# Fitting a nanobody to a GSKIP domain-containing protein

A phenylalanine projects from a helix of the target, a GSKIP domain-containing protein from Pancrustacea, amid tyrosines, leucines and charged side chains. The starting nanobody meets this surface with all three CDR loops and part of its framework. All structures and binding outcomes here are computed, and none is measured.

Target: MSCEEEKVLCKEQWRSEANAVIQDVSSGLLSAAVSEVLEITDGGIYINVSTLEGNKYCIELSPNGFAIVGNGFDVRDLKEKQYFETPYSLLDSLSPMYRENFYKQLSSKLEEVQKQRD

Starting nanobody: QVQLQESGGGLVQAGGSLRLSCAASEHTSSIFLRGWFRQAPGKEREFVAAIVVYMDWPYYADSVKGRFTISRDNAKRTQYLQMSSLKPEDTAVYYCAATEERNIEGISEKSMYWGQGTQVTVSS

This is the structural model for those sequences.
Amino acid sequence: MSCEEEKVLCKEQWRSEANAVIQDVSSGLLSAAVSEVLEITDGGIYINVSTLEGNKYCIELSPNGFAIVGNGFDVRDLKEKQYFETPYSLLDSLSPMYRENFYKQLSSKLEEVQKQRD
Amino acid sequence: QVQLQESGGGLVQAGGSLRLSCAASEHTSSIFLRGWFRQAPGKEREFVAAIVVYMDWPYYADSVKGRFTISRDNAKRTQYLQMSSLKPEDTAVYYCAATEERNIEGISEKSMYWGQGTQVTVSS
């Protein structure tokens, strides 16, 4: 069902936002997918990630940003939330290999941009 | 459409410092990466520095590492390249660049916005 033209996100828009985030970050992770267990609400959506280190987390995407809510898939076992404005800063806090892989990929691509002016 | 305008180029003696600025025509939350390239007369363009906007993750070419610093002021929609310990080999036209591509695989010359360039000349 389509949302109204109001600024508050609905379930369809949350899923679209989550899929865009997943597309943007997946190359630096073993996996990322929207939770099929935790319900999408007008207050947000949950994304399960497995880092290159092999660690599993559940991440909440909401109007407050991104927060780690669980140390595993489909769980909300953390009482205190730290919010990040971007998925990149959250993943950097959890996964040293995320930042390392990002730099390697970026460096390679910038060398390609340099050569394309030839 | 984002338009970029460089400023701050000029003539400086070796060992000197210079700060380049790159202003964007509009504020957009979609800019993901901003950076600098340079081209000396008779040489190919080379990468200098880049920064991922939201994470303050700078990256530098080896030739400038430790001498140049990239930074930004989001309120002014402006990026800076602080150049120190300048050498004659740093003489070039410096171009700022930006892209909205959040997927690294999509980054290319075509997906980037380019400024018109500012001349930096370092004399002996």

Numbering is sequential along each chain, with no antibody scheme. Each mutant is made from, and compared with, the incumbent, the best design so far.

## Met55→Tyr, Pro58→Asp, Arg102→Leu and Ser108→Phe

Binder Met55 rests on target Tyr88 and binder Arg102 on target Asp24, while the other two residues make little contact. The binder with these changes is predicted to be a far weaker hit and is dropped. It has no reliable pose, so contacts cannot explain why.

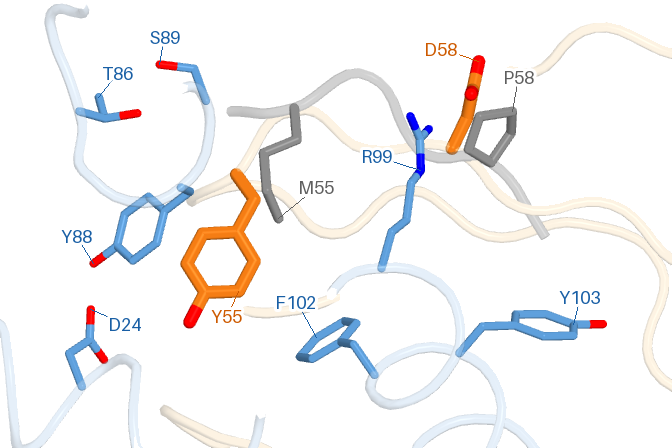
Met55→Tyr and Pro58→Asp, with old side chains gray, new ones orange and target residues, including Tyr88 and Tyr103, blue. Here and below, any dashes link polar atoms that lie close in one sampled model; the discussion ignores those that don't recur across predictions.

## Tyr59→Phe and Glu105→Leu

Binder Tyr59 hydrogen-bonds to target Ser107, and binder Glu105 forms a salt bridge with target Lys109. The pair seems to help predicted binding and is kept. Phe59 settles against target Phe102, Tyr103 and Leu106, while Leu105 retains a backbone hydrogen bond to target Lys109. Shedding the hydroxyl may suit this nonpolar patch, though neither change is isolated.

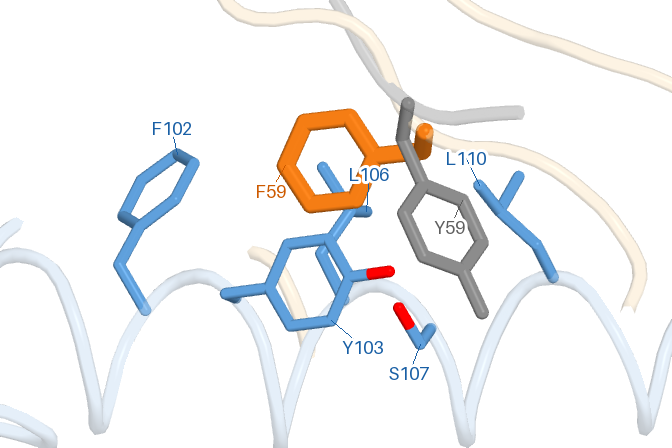
Tyr59→Phe beside target Phe102, Tyr103, Leu106 and Ser107.

## Phe32→Leu and Ser108→Asp

In CDR1, Phe32 lies against target Tyr88 and Phe102, while CDR3 Ser108 grazes target Val113. The expected effect on affinity is strongly detrimental, and the incumbent stays. Leu32 hardly reaches target Phe102, and Asp108 remains peripheral. Lost aromatic packing is the likelier cause.

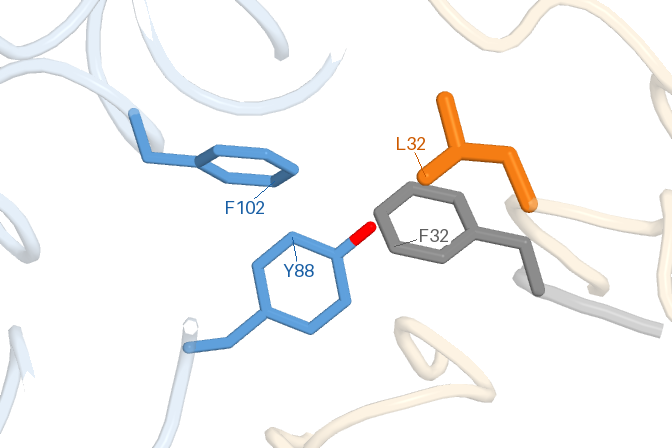
Phe32→Leu beside target Tyr88 and Phe102.

## Asn103→Gln and Leu105→Gln

Binder Asn103 brushes target Gln23 and Asp24, and binder Leu105 bonds through its backbone to target Lys109. This mutant is a weaker predicted hit and is set aside. Gln105 keeps that bond and Gln103 stays marginal, so local contacts explain little, although framework Phe47 loses a backbone bond to target Gln114.

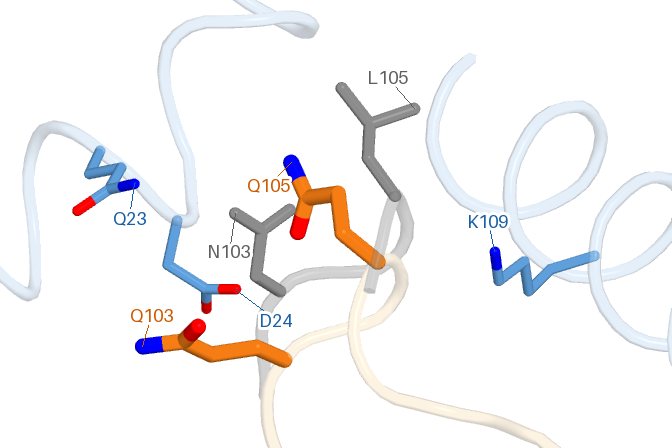
Leu105→Gln and Asn103→Gln with target Gln23, Asp24 and Lys109.

## Pro58→Thr

In CDR2, Pro58 only skims target Tyr103. The change seems to help modelled binding and joins the incumbent. Thr58 makes no lasting target contact, but binder Leu105 now meets target Ser27 as some other contacts lapse. The benefit is probably indirect, perhaps from freeing the backbone between binder Trp57 and Phe59.

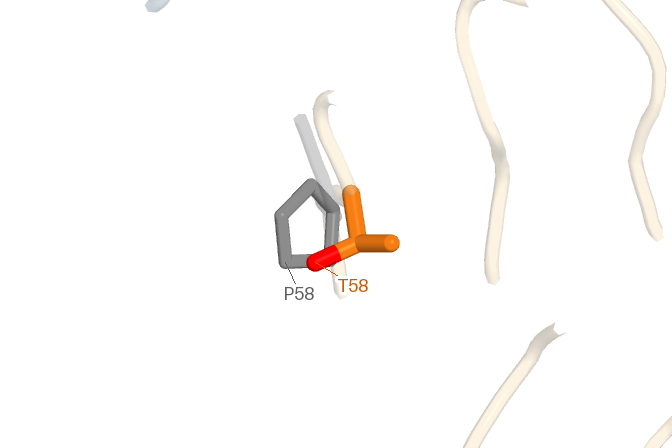
Pro58→Thr, with no target residue near enough to draw.

## Leu33→Tyr

In CDR1, Leu33 sits against target Leu106. The computed effect on affinity is detrimental, so leucine stays. Tyr33 reaches target Phe102 as well as Leu106, but binder Phe32 loses its hold on that phenylalanine. The larger ring may crowd its neighbour.

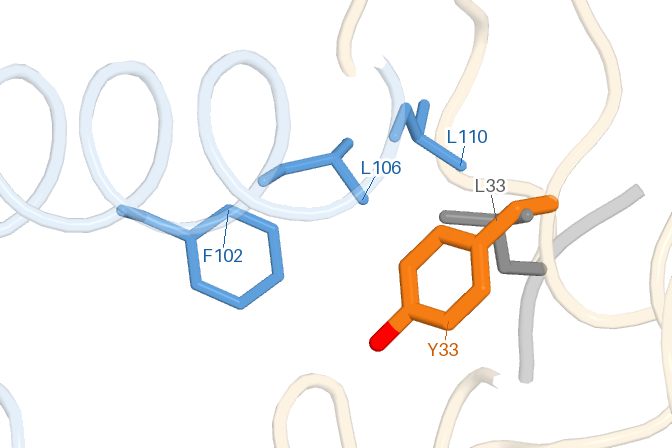
Leu33→Tyr beside target Phe102, Leu106 and Leu110.

## Val52→Ile and Leu105→Asn

Binder Val52 contacts target Phe102, and binder Leu105 engages target Ser27 and Lys109. The resulting binder is a weaker hit in prediction and is discarded. Both new side chains make only glancing contact, and binder Phe32 again parts from target Phe102. Extra bulk at 52 or polarity at 105 could be responsible.

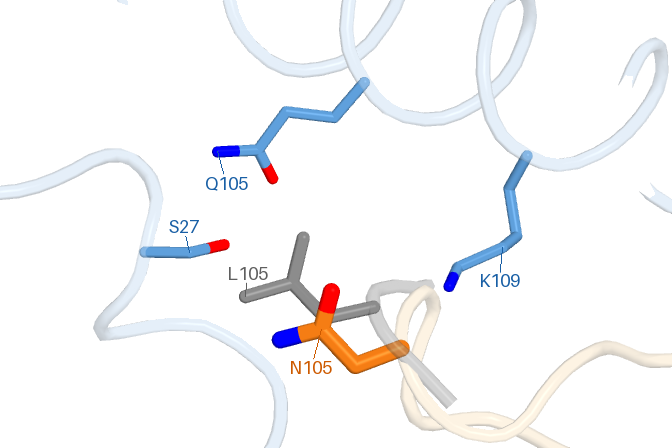
Leu105→Asn with target Ser27, Gln105 and Lys109.

## Phe32→Leu and Arg102→Thr

Binder Phe32 spans target Tyr88 and Phe102, and the backbone of binder Arg102 now bonds to that same tyrosine. These changes seem to hurt predicted binding badly and are not kept. Leu32 has no stable contact, and Thr102 loses the bond. Loosening two holds on target Tyr88 plausibly explains the drop.

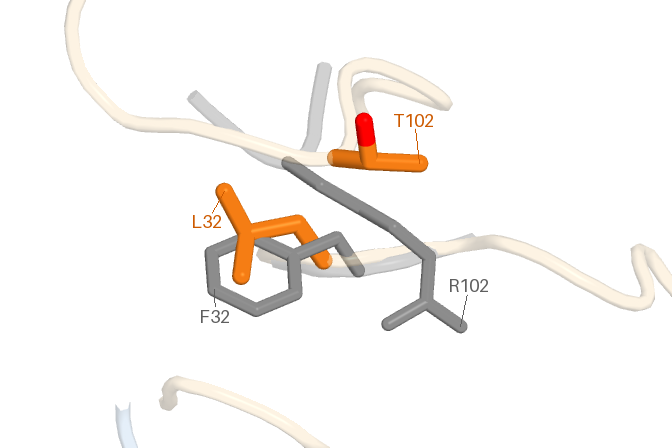
Arg102→Thr and Phe32→Leu, with the old binder overlaid on the new pose and no target residue near enough to draw.

## Leu105→Ser

In CDR3, Leu105 leans on target Ser27 and hydrogen-bonds to target Lys109. The expected effect on affinity is detrimental, leaving the incumbent unchanged. Ser105 preserves the backbone bond but loses target Ser27. Together with the glutamine and asparagine mutants, this suggests a preference for a sizeable nonpolar side chain.

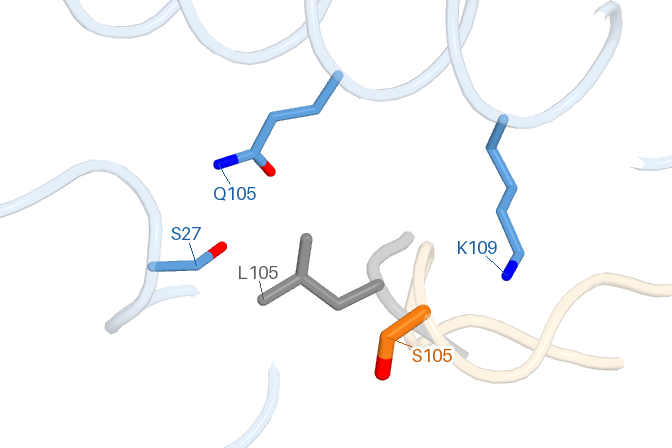
Leu105→Ser with target Ser27, Gln105 and Lys109.

## Phe59→Met and Arg102→Phe

Binder Phe59 nestles among target Phe102, Tyr103 and Leu106, while binder Arg102 bonds to target Tyr88. This binder is modelled as a far weaker hit and is dropped. Met59 trades target Phe102 for Ser107 and Leu110, and the new ring at binder position 102 lies along target Thr86, Pro87 and Tyr88. These new contacts apparently cannot replace the old ones.

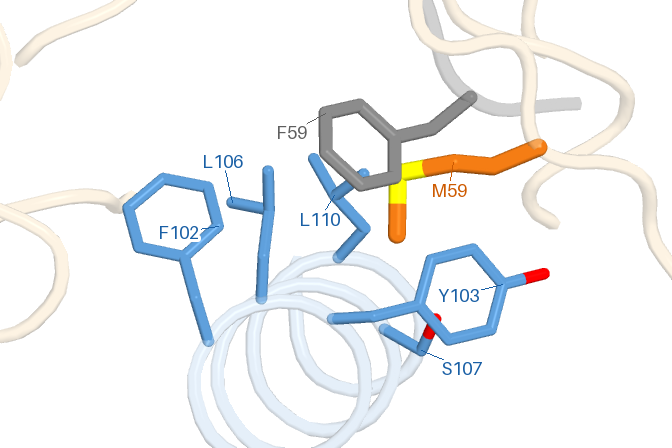
Phe59→Met among target Phe102, Tyr103, Leu106, Ser107 and Leu110.

## Trp57→Asp and Phe59→Ile

In CDR2, Trp57 covers target Asp92, Arg99 and Phe102, and Phe59 meets target Phe102, Tyr103 and Leu106. The pair seems to hurt computed binding severely and is rejected. Asp57 gains a salt bridge to target Arg99 and a hydrogen bond to target Tyr103, but both positions release target Phe102. Burying that ring probably matters more than these polar bonds.

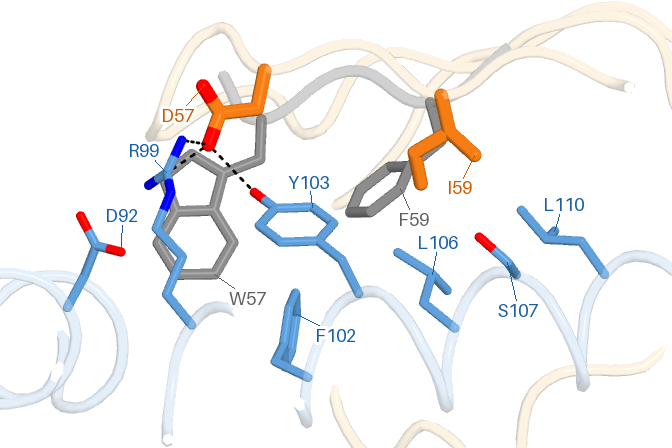
Phe59→Ile and Trp57→Asp with target Arg99, Phe102 and Tyr103.

## Tyr54→Ser and Met55→Val

In CDR2, Tyr54 rests on target Thr86 and Met55 on target Tyr88. The predicted effect on affinity is beneficial, and both changes carry forward. The smaller residues scarcely touch the target, but binder Trp57 now reaches target Tyr88 and binder Leu33 regains target Leu110. Trimming the loop may let its neighbours seat better.

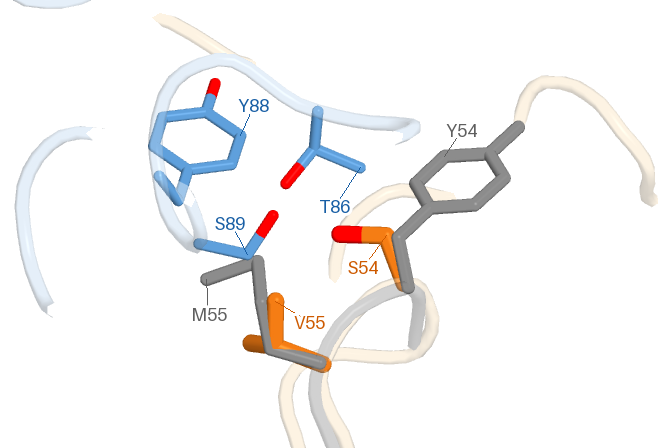
Met55→Val and Tyr54→Ser beside target Thr86, Tyr88 and Ser89.

## Ser54→Asn and Ile107→Leu

Binder Ser54 grazes target Thr86 and Tyr88, and binder Ile107 skims target Leu106, Lys109 and Val113. This mutant is a weaker predicted hit, so the incumbent stands. Asn54 closes on target Thr86 and Leu107 on target Lys109, but binder Leu33, Phe37 and Ile104 each lose a contact. Local gains may come at the expense of packing along the helix.

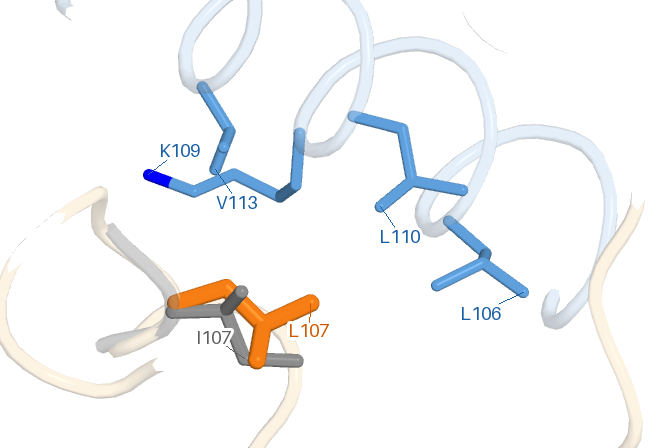
Ile107→Leu with target Leu106, Lys109, Leu110 and Val113.

## Ser29→Asp, Gly106→Arg, Glu109→Tyr and Met112→Phe

Binder Ser29 and Gly106 have no consistent partners, while binder Glu109 meets target Gln116 and binder Met112 meets target Val113. The set seems to help modelled binding and is adopted. Tyr109 and Phe112 both press on target Val113, Arg106 brushes target Gln23, and Asp29 stays clear. Aromatic cover for the valine is a plausible reason, but no single change can be credited.

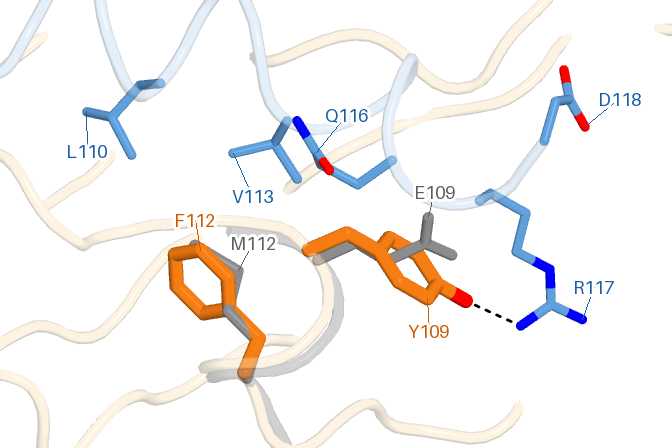
Glu109→Tyr and Met112→Phe near target Leu110, Val113 and Gln116.

## Trp57→Arg and Phe59→Gln

Binder Trp57 and Phe59 share target Phe102 and extend to target Tyr88 and Leu110 respectively. The expected effect on affinity is strongly detrimental, and both rings stay. Arg57 pairs with target Asp92 but approaches the like charge of target Arg99, while Gln59 hydrogen-bonds to target Ser107 and the backbone of Tyr103. Neither retains target Phe102, again suggesting that polar bonds are a poor substitute.

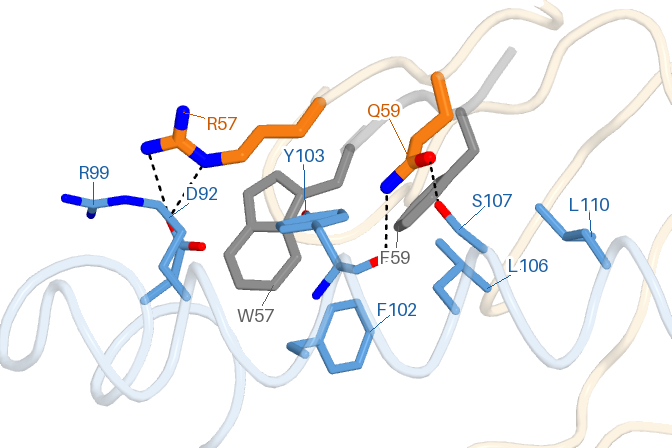
Trp57→Arg and Phe59→Gln with target Asp92, Arg99, Phe102 and Ser107.

## Phe59→Leu, Asn103→Ser, Ser108→Trp and Tyr109→Ile

Binder Phe59 touches target Phe102, Tyr103, Leu106 and Leu110, binder Tyr109 touches target Val113, and the other two are marginal. The binder with these changes is computed to be a far weaker hit and is discarded. Ile109 adds contact with target Gln116, and Ser103 and Trp108 remain peripheral. Leu59 gives up target Phe102 and Leu110, the likeliest cost.

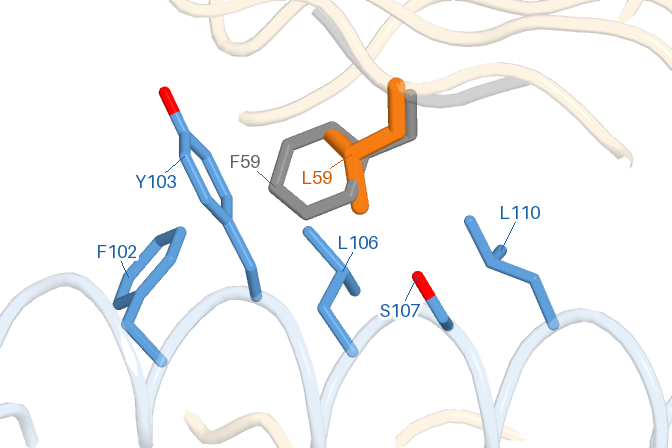
Phe59→Leu among target Phe102, Tyr103, Leu106 and Leu110.

## Arg102→Leu

In the incumbent, CDR3 Arg102 forms a salt bridge with target Asp24. This change alone seems to hurt predicted binding greatly, so arginine stays. Leu102 hardly reaches the aspartate, and binder Leu105 slips off target Ser27 and Gln105. The arginine probably positions the loop as well as supplying charge.

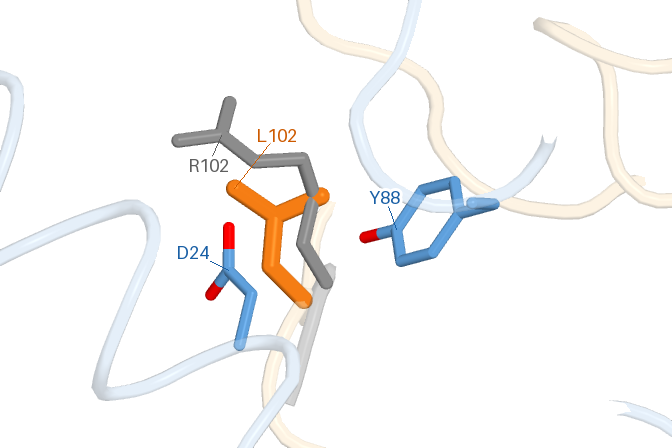
Arg102→Leu with target Asp24 and Tyr88.

## What this target wants

The best design carries Ser29→Asp, Tyr54→Ser, Met55→Val, Pro58→Thr, Tyr59→Phe, Glu105→Leu, Gly106→Arg, Glu109→Tyr and Met112→Phe. It is predicted to bind far better than the start, with a confidently modelled interface.

Final nanobody: QVQLQESGGGLVQAGGSLRLSCAASEHTDSIFLRGWFRQAPGKEREFVAAIVVSVDWTFYADSVKGRFTISRDNAKRTQYLQMSSLKPEDTAVYYCAATEERNILRISYKSFYWGQGTQVTVSS

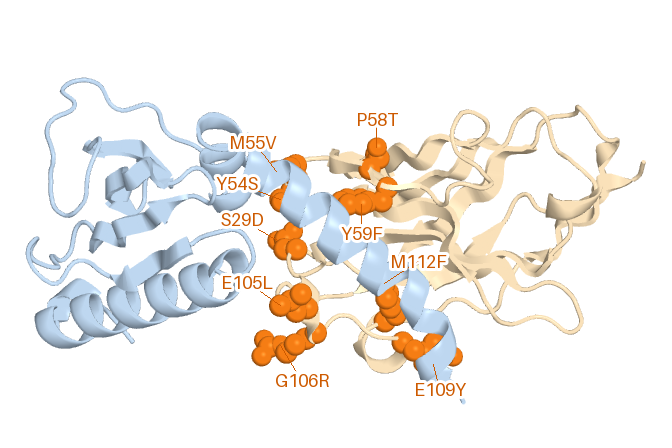
The final complex, with the target pale blue, the binder pale orange and changed side chains as orange spheres.

The predictions favor aromatic rings around target Phe102, supplied by binder Phe32, Trp57 and Phe59, with the smaller aliphatic Leu33 and Val52 alongside. In CDR3 they favor arginine at 102, facing target Asp24, and leucine at 105, near target Ser27. Threonine is preferred to proline at binder position 58. Small residues at binder positions 54 and 55, and rings at 109 and 112 over target Val113, also appear favorable, though like the aromatic trio they are tested only in combinations.

The predictions argue against trading the aromatic trio for aliphatic or polar side chains, putting tyrosine at binder position 33, making 105 polar or replacing binder Arg102. On this surface, a new hydrogen bond or salt bridge does not appear to repay the loss of packing on target Phe102.